Substitutions in an antibody against a Bacillus cereus YncE family protein

The target is a YncE family protein from Bacillus cereus: PFGIALSPNGLTAYVTNFGDNTVSIVNLTTQIITGTIPTFNFPVDIAISPDGLTAYVTNVGDNTVSIVNLTTQAITGTIPAFNFPAYLTLSPNGLTAYVTNHTGNTVSIVSLTTQAITGTISGFN

The starting antibody Fv, numbered sequentially along each chain: VH: EVKLLESGPGLVQPSQTLSLTCTVSGFSLTSYRVSWVRQPPGKGLEWIAAINQQGNTFYNSALKSRLSINRDTSKSQVFLKMNSLQTEDTAIYFCTRAPNRKSPAYWGPGTMVTVSS VL: DIQMTQSPPSLSASLGDKVTITCQASQDIFEILAWYQQKPGKAPRQLIRYISDLDLGTPSRFSGSGSGRDFSFSISNVASEDIASYYCLQFKLPSTFGAGTKLEIK

Structure prediction before any mutation:
């Protein structure tokens, strides 16, 4: 496992399984894995929207970010064209994501409304 | 049992379009990516294209303008097209399923494609 | 596309020798690297995935190591059945094979 994120209510955790290409769903009250979301591509980091309804998962295997509906527990979309997307975080309002690109030492700025990269911050080391 | 089997025309002429089919069994195309790899006679392996579990496509950048990969998940088939064939495209073409931590890679036996007048 | 520089292009070894093949990636590929064996006229066979994890049926004399961009593959106690070509593969998408190493027994 590489990444973990908590639902805003603190009752559920989501854990990325890099080698299995899955995300585990964990009930934190019982401390039991209750489900698995399949078909990622070497997932590393995960973040959950403030409303708890959407997750975003970095895939270093194909340089994408997956969009996950947490009610249906399914991938519903993909944002392409990152460059070794290692880590991500969301703005407090949940409308923007910031994704580190390990290759090229940049940060992509992602509009979560349009589900598209809108800018790039350069100059990191 | 996981199996992959390539089929194709064998002999084609220059400038024509190559159409290859990979028929798979023992797994779902929505669970595993499938790639095409070729090997010209006496030369090394060259990765050329893949389609991932979600149906997104990826291509070797040197060949991308001539390639198209797609699939029919209900028939368990992956298709490769390559336009504007030249004699340098003569090769054995393999389809292969990528590994994960719990499962190894699997390869078809390959199909020979000869591009000649 | 990520380039994979594999060396040497060929090796000649005696039975019982240890041989080592290297691959260097043009950028960090994490641990997404596999090693393949191909005997003449056959489809390639994966021996090792994730740098060092031996596939089922791979003899323990085969090993892999490395990290990031620099990777090594070794055969200890080379046997006659090891005559083959060997390839590294970085298997992010798009994927890339190394140019290959032909192993012969003298």

All structures and binding effects here are computed estimates, with no experimental test behind them.

Q: What does light K92R do?

A: It is predicted to improve binding, and this mutant becomes the parent sequence. Like lysine, arginine hydrogen-bonds to the backbone of target V60 and rests against target G61. Its broader tip also meets target F84 and hydrogen-bonds to target N63, which may give it an edge over lysine.

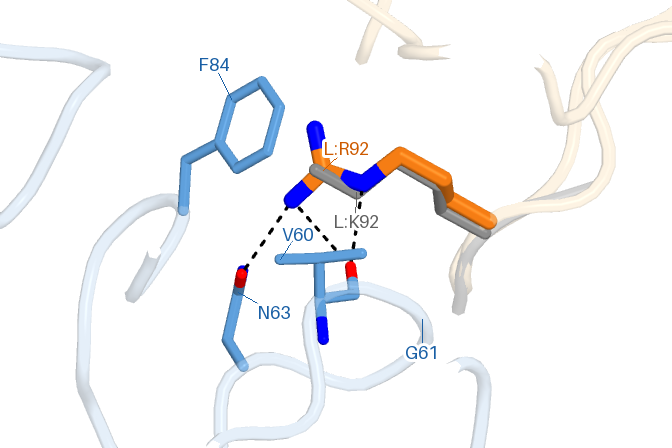
Light K92R, with the old side chain in gray, the new one in orange, and target V60, G61, N63 and F84 in blue. Throughout, dashed lines are the polar contacts of just the one model drawn; the text goes by what most predictions agree on, which may be fewer bonds.

Q: What about heavy K102R together with light L93R?

A: The predicted effect is strongly negative, so the parent sequence stays. Heavy K102 has a salt bridge to target D20, while light L93 lies against target D62 and shares a backbone hydrogen bond with target G61. The mutant cannot be placed reliably on the target, and neither substitution can be singled out.

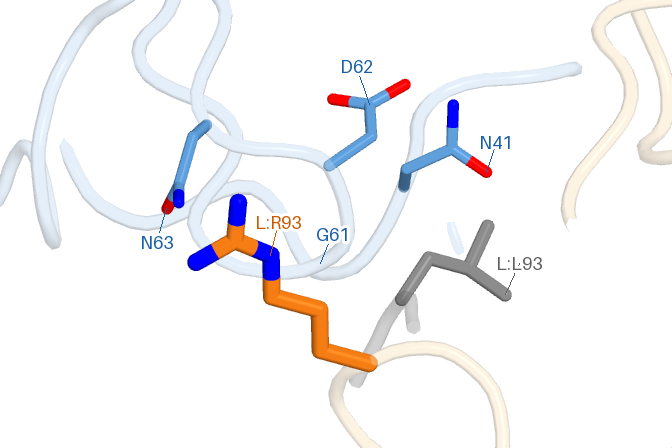
Light L93R with target N41, G61, D62 and N63.

Q: How does heavy N100Q fare?

A: Predicted binding is essentially unchanged, and the substitution is dropped. Asparagine only grazes target G19, D20 and N21. The longer glutamine settles against target N21, to no evident benefit.

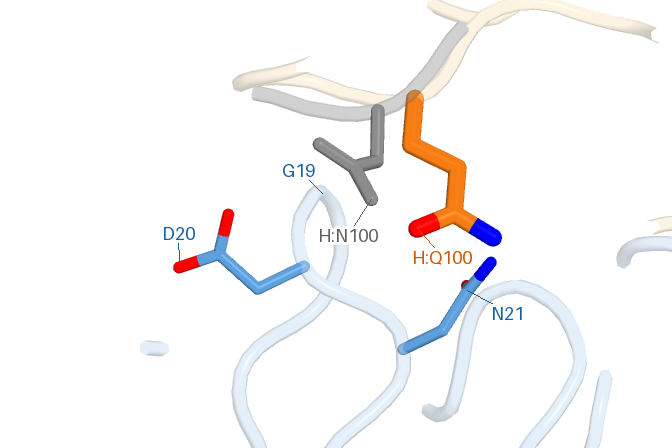
Heavy N100Q with target G19, D20 and N21.

Q: What happens with light R92S?

A: The predicted effect is neutral, so arginine stays. Serine keeps only the contact with target G61, and light D28 leaves target F84. New contacts elsewhere may compensate, including hydrogen bonds from heavy R33 to the target G61 backbone and from heavy N56 to target T78. Arginine's contacts therefore seem replaceable.

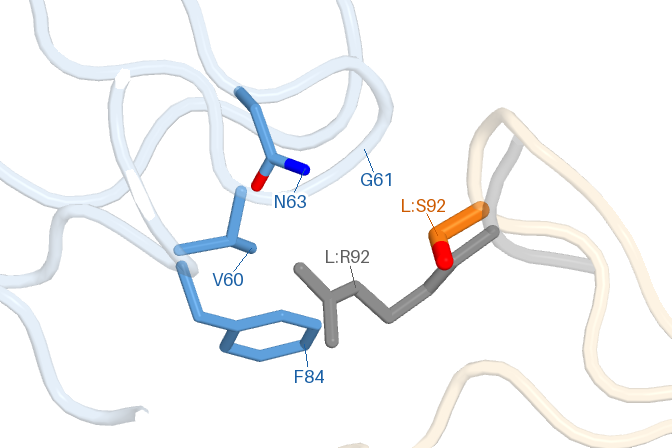
Light R92S with target V60, G61, N63 and F84.

Q: What is the effect of light F30M?

A: It is predicted to stabilize the complex and joins the parent sequence. Both side chains nestle against target F2, F18 and F84, although light D28 now loses touch with target H102. Flexible methionine may fit this aromatic cluster better than a rigid ring, but the contacts alone do not explain the gain.

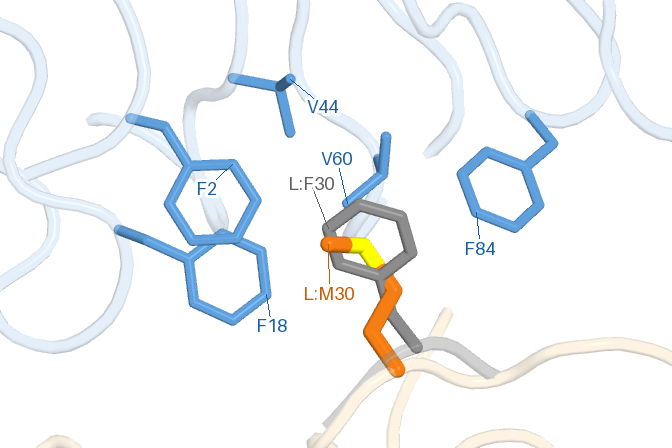
Light F30M with target F2, F18, V44, V60 and F84.

Q: How do light D28M and light I32N fare together?

A: This mutant is expected to be a far weaker binder and is set aside. In the parent sequence, light D28 touches target F84, and light I32 sits against target F18 and F42. The mutant's position is too uncertain to assign contacts. A polar amide beside two phenyl rings is plausibly costly, though either substitution could be responsible.

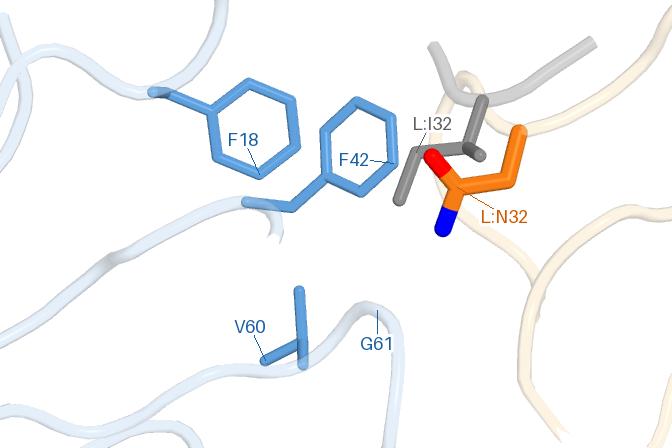
Light I32N with target F18, F42, V60 and G61.

Q: What does heavy R33N do?

A: The predicted effect is positive, and the substitution is kept. Arginine only skims target N41, F42 and G61, whereas asparagine hydrogen-bonds to target N41. A short, neutral amide seems to suit this spot better than a long, charged side chain without a firm partner.

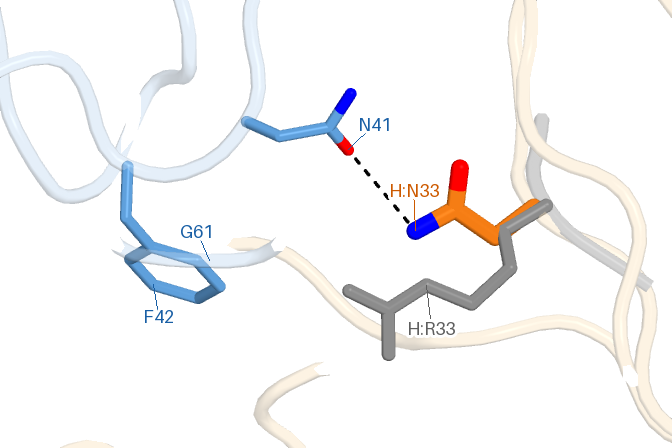
Heavy R33N with target N41, F42 and G61.

Q: What about light E31K?

A: Binding is expected to stay much the same, and the parent sequence stands. Glutamate leans on target F18, while lysine finds no lasting partner. Meanwhile, heavy R101 gains a salt bridge to target D20 as heavy K102 loses its close fit there, so the changes may offset each other.

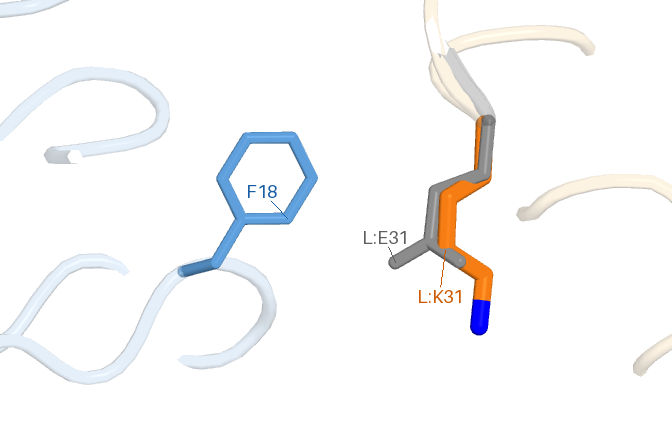
Light E31K with target F18.

Q: What happens when heavy N33R is paired with light R92N?

A: The pair is predicted to destabilize the complex severely and is discarded. Heavy position 33 trades its hydrogen bond to target N41 for one to the target G61 backbone. Light N92 lacks arginine's bonds to target V60 and N63 and hardly reaches the surface, and light D28 loses target F84. Undoing the earlier heavy-chain gain probably contributes, but each substitution's share is unknown.

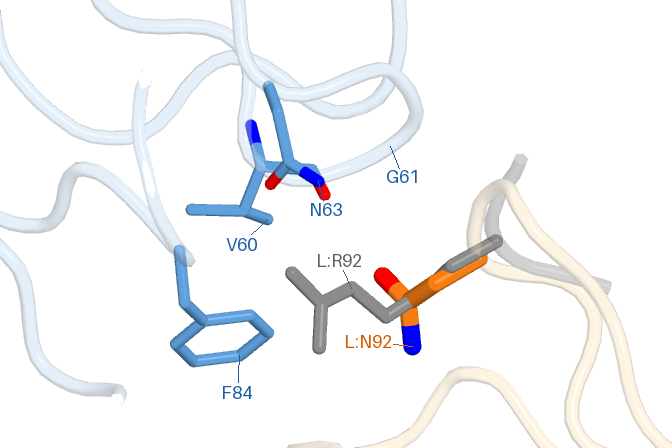
Light R92N with target V60, G61, N63 and F84.

Q: What do heavy Q54T and heavy F58Y do together?

A: They are predicted to improve binding, and both enter the parent sequence. Heavy position 54 gives up its hydrogen bonds to target T39 to sit against, and hydrogen-bond with, target T78. Heavy Q53 also loses contact with target T39. Tyrosine keeps the ring against target D62 and, bringing a hydroxyl, adds a hydrogen bond to that residue's backbone. Either substitution, or both, could supply the gain.

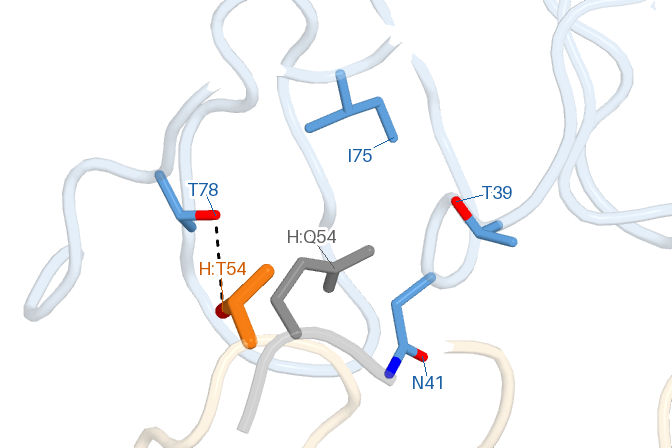
Heavy Q54T with target T39, N41, I75 and T78.

Q: How does heavy T57K fare?

A: No appreciable change in binding is predicted, so threonine stays. Neither side chain engages the target consistently, which probably explains the indifference. Heavy Q53 picks up a hydrogen bond to the target T39 backbone without shifting the outcome.

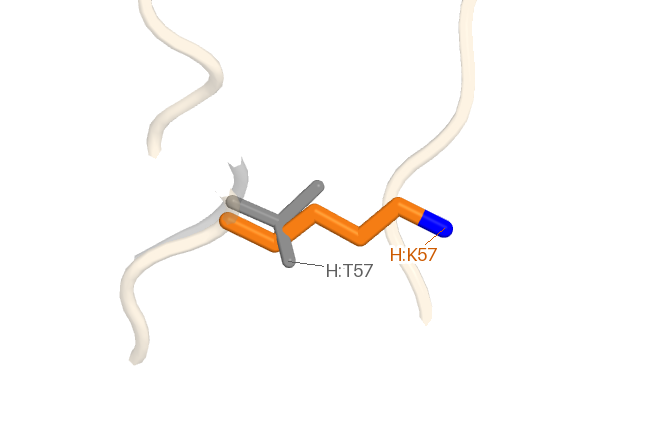
Heavy T57K, with no target residue near enough to be drawn.

Q: What is the effect of light D28I?

A: It is predicted to impair binding and is not kept. Aspartate rests against target F84, but isoleucine only brushes target F84 and H102. The looser fit may explain the loss, even though heavy Q53 regains contact with target T39. A hydrophobic side chain gains little from a nearby ring unless it can settle against it.

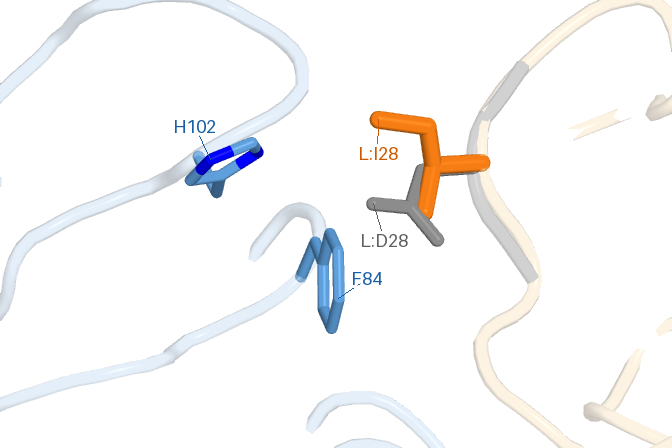
Light D28I with target F84 and H102.

Q: What does light L93K do?

A: The mutant is expected to be a much weaker binder, so leucine remains. Leucine lies against target D62 while its backbone bonds to that of target G61. Lysine might seem a natural partner for aspartate, yet no dependable bound arrangement emerges. Together with the mutant carrying light R93, this suggests that the site accommodates long, positive side chains poorly.

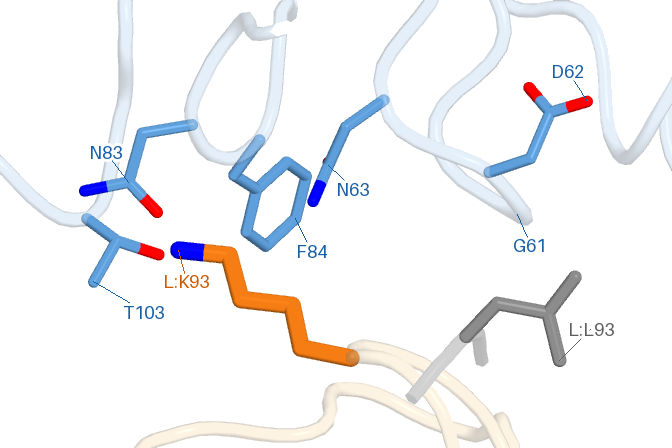
Light L93K, overlaid on the parent sequence's pose, with target G61, D62, N63 and F84.

Q: What about heavy N56V together with light Y50I?

A: The pair is predicted to stabilize the complex, and both are carried forward. Asparagine only grazes target T64, T78 and P80, whereas valine fits against the nonpolar ring of target P80. Isoleucine keeps tyrosine's contact with target F42 but gives up target G19, including a hydrogen bond to its backbone. Elsewhere, heavy Q53 bonds to the target T39 backbone, and light Q27 sits less snugly on target T103. Better nonpolar fit may outweigh the losses, though neither substitution is tested alone.

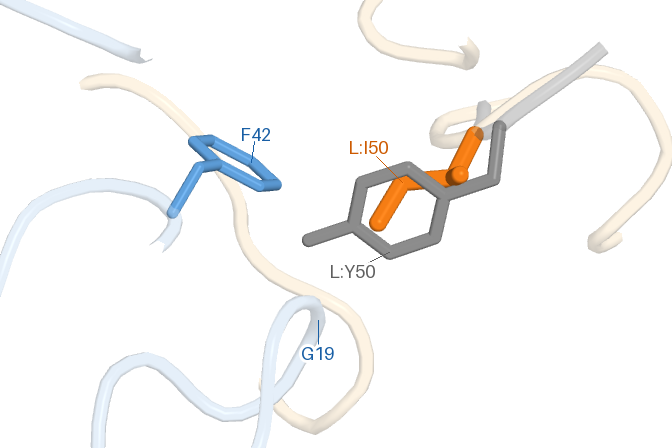
Light Y50I with target G19 and F42.

Q: How do heavy Y58K and light M30L fare together?

A: They are predicted to impair binding greatly, and the parent sequence stays. Lysine preserves the hydrogen bond to the target D62 backbone but lacks the ring's close contact. Leucine touches target F18 and F84 but, unlike methionine, misses target F2. Either loss could matter.

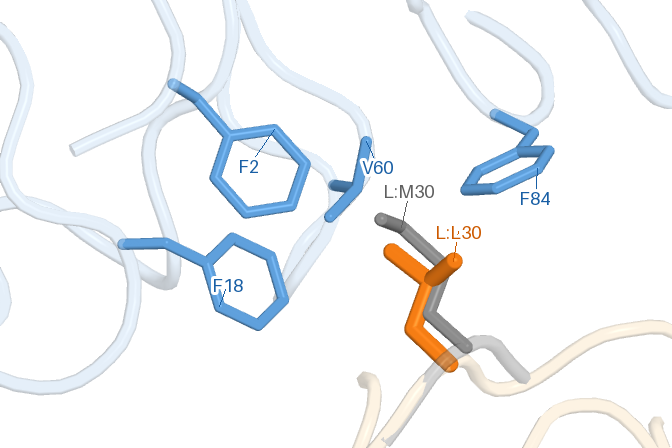
Light M30L with target F2, F18, V60 and F84.

The best design overall carries heavy R33N, Q54T, N56V and F58Y with light F30M, Y50I and K92R. Its interface is modeled with confidence, and it is expected to be a far stronger binder than the starting antibody.

Its sequence: VH: EVKLLESGPGLVQPSQTLSLTCTVSGFSLTSYNVSWVRQPPGKGLEWIAAINQTGVTYYNSALKSRLSINRDTSKSQVFLKMNSLQTEDTAIYFCTRAPNRKSPAYWGPGTMVTVSS VL: DIQMTQSPPSLSASLGDKVTITCQASQDIMEILAWYQQKPGKAPRQLIRIISDLDLGTPSRFSGSGSGRDFSFSISNVASEDIASYYCLQFRLPSTFGAGTKLEIK

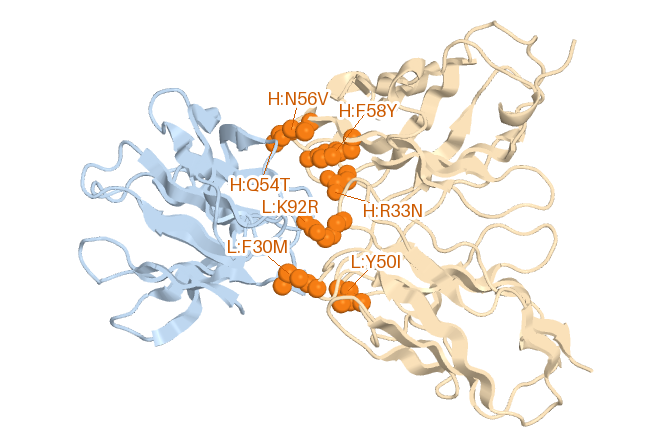
The whole final complex, with the target in pale blue, the antibody in pale orange, and side chains that differ from the start as orange spheres.

For this target, the predictions favor nonpolar cover over its phenylalanines. Light M30 spans target F2, F18 and F84, while light I32, I50 and F91 gather around target F42. At the edge of that patch, light D28 is preferred to isoleucine.

Around target V60 to N63, they favor close fit combined with hydrogen bonds, supplied by light L93 and R92 and heavy N52 and Y58, although serine does about as well as arginine at light position 92. Asparagine is preferred to arginine at heavy position 33, even though its bond to target N41 is not evident in the final model. Compact heavy T54 and V56 meet target T78 and P80, each supported only as half of a pair. Heavy Q53, R101 and K102 and light Q27 complete the interface at target T39, G19, D20 and T103, respectively.

The predictions argue most clearly against a long, positive side chain at light position 93. Paired substitutions also suggest caution about asparagine at light positions 32 and 92, leucine at light position 30, and losing the aromatic ring at heavy position 58.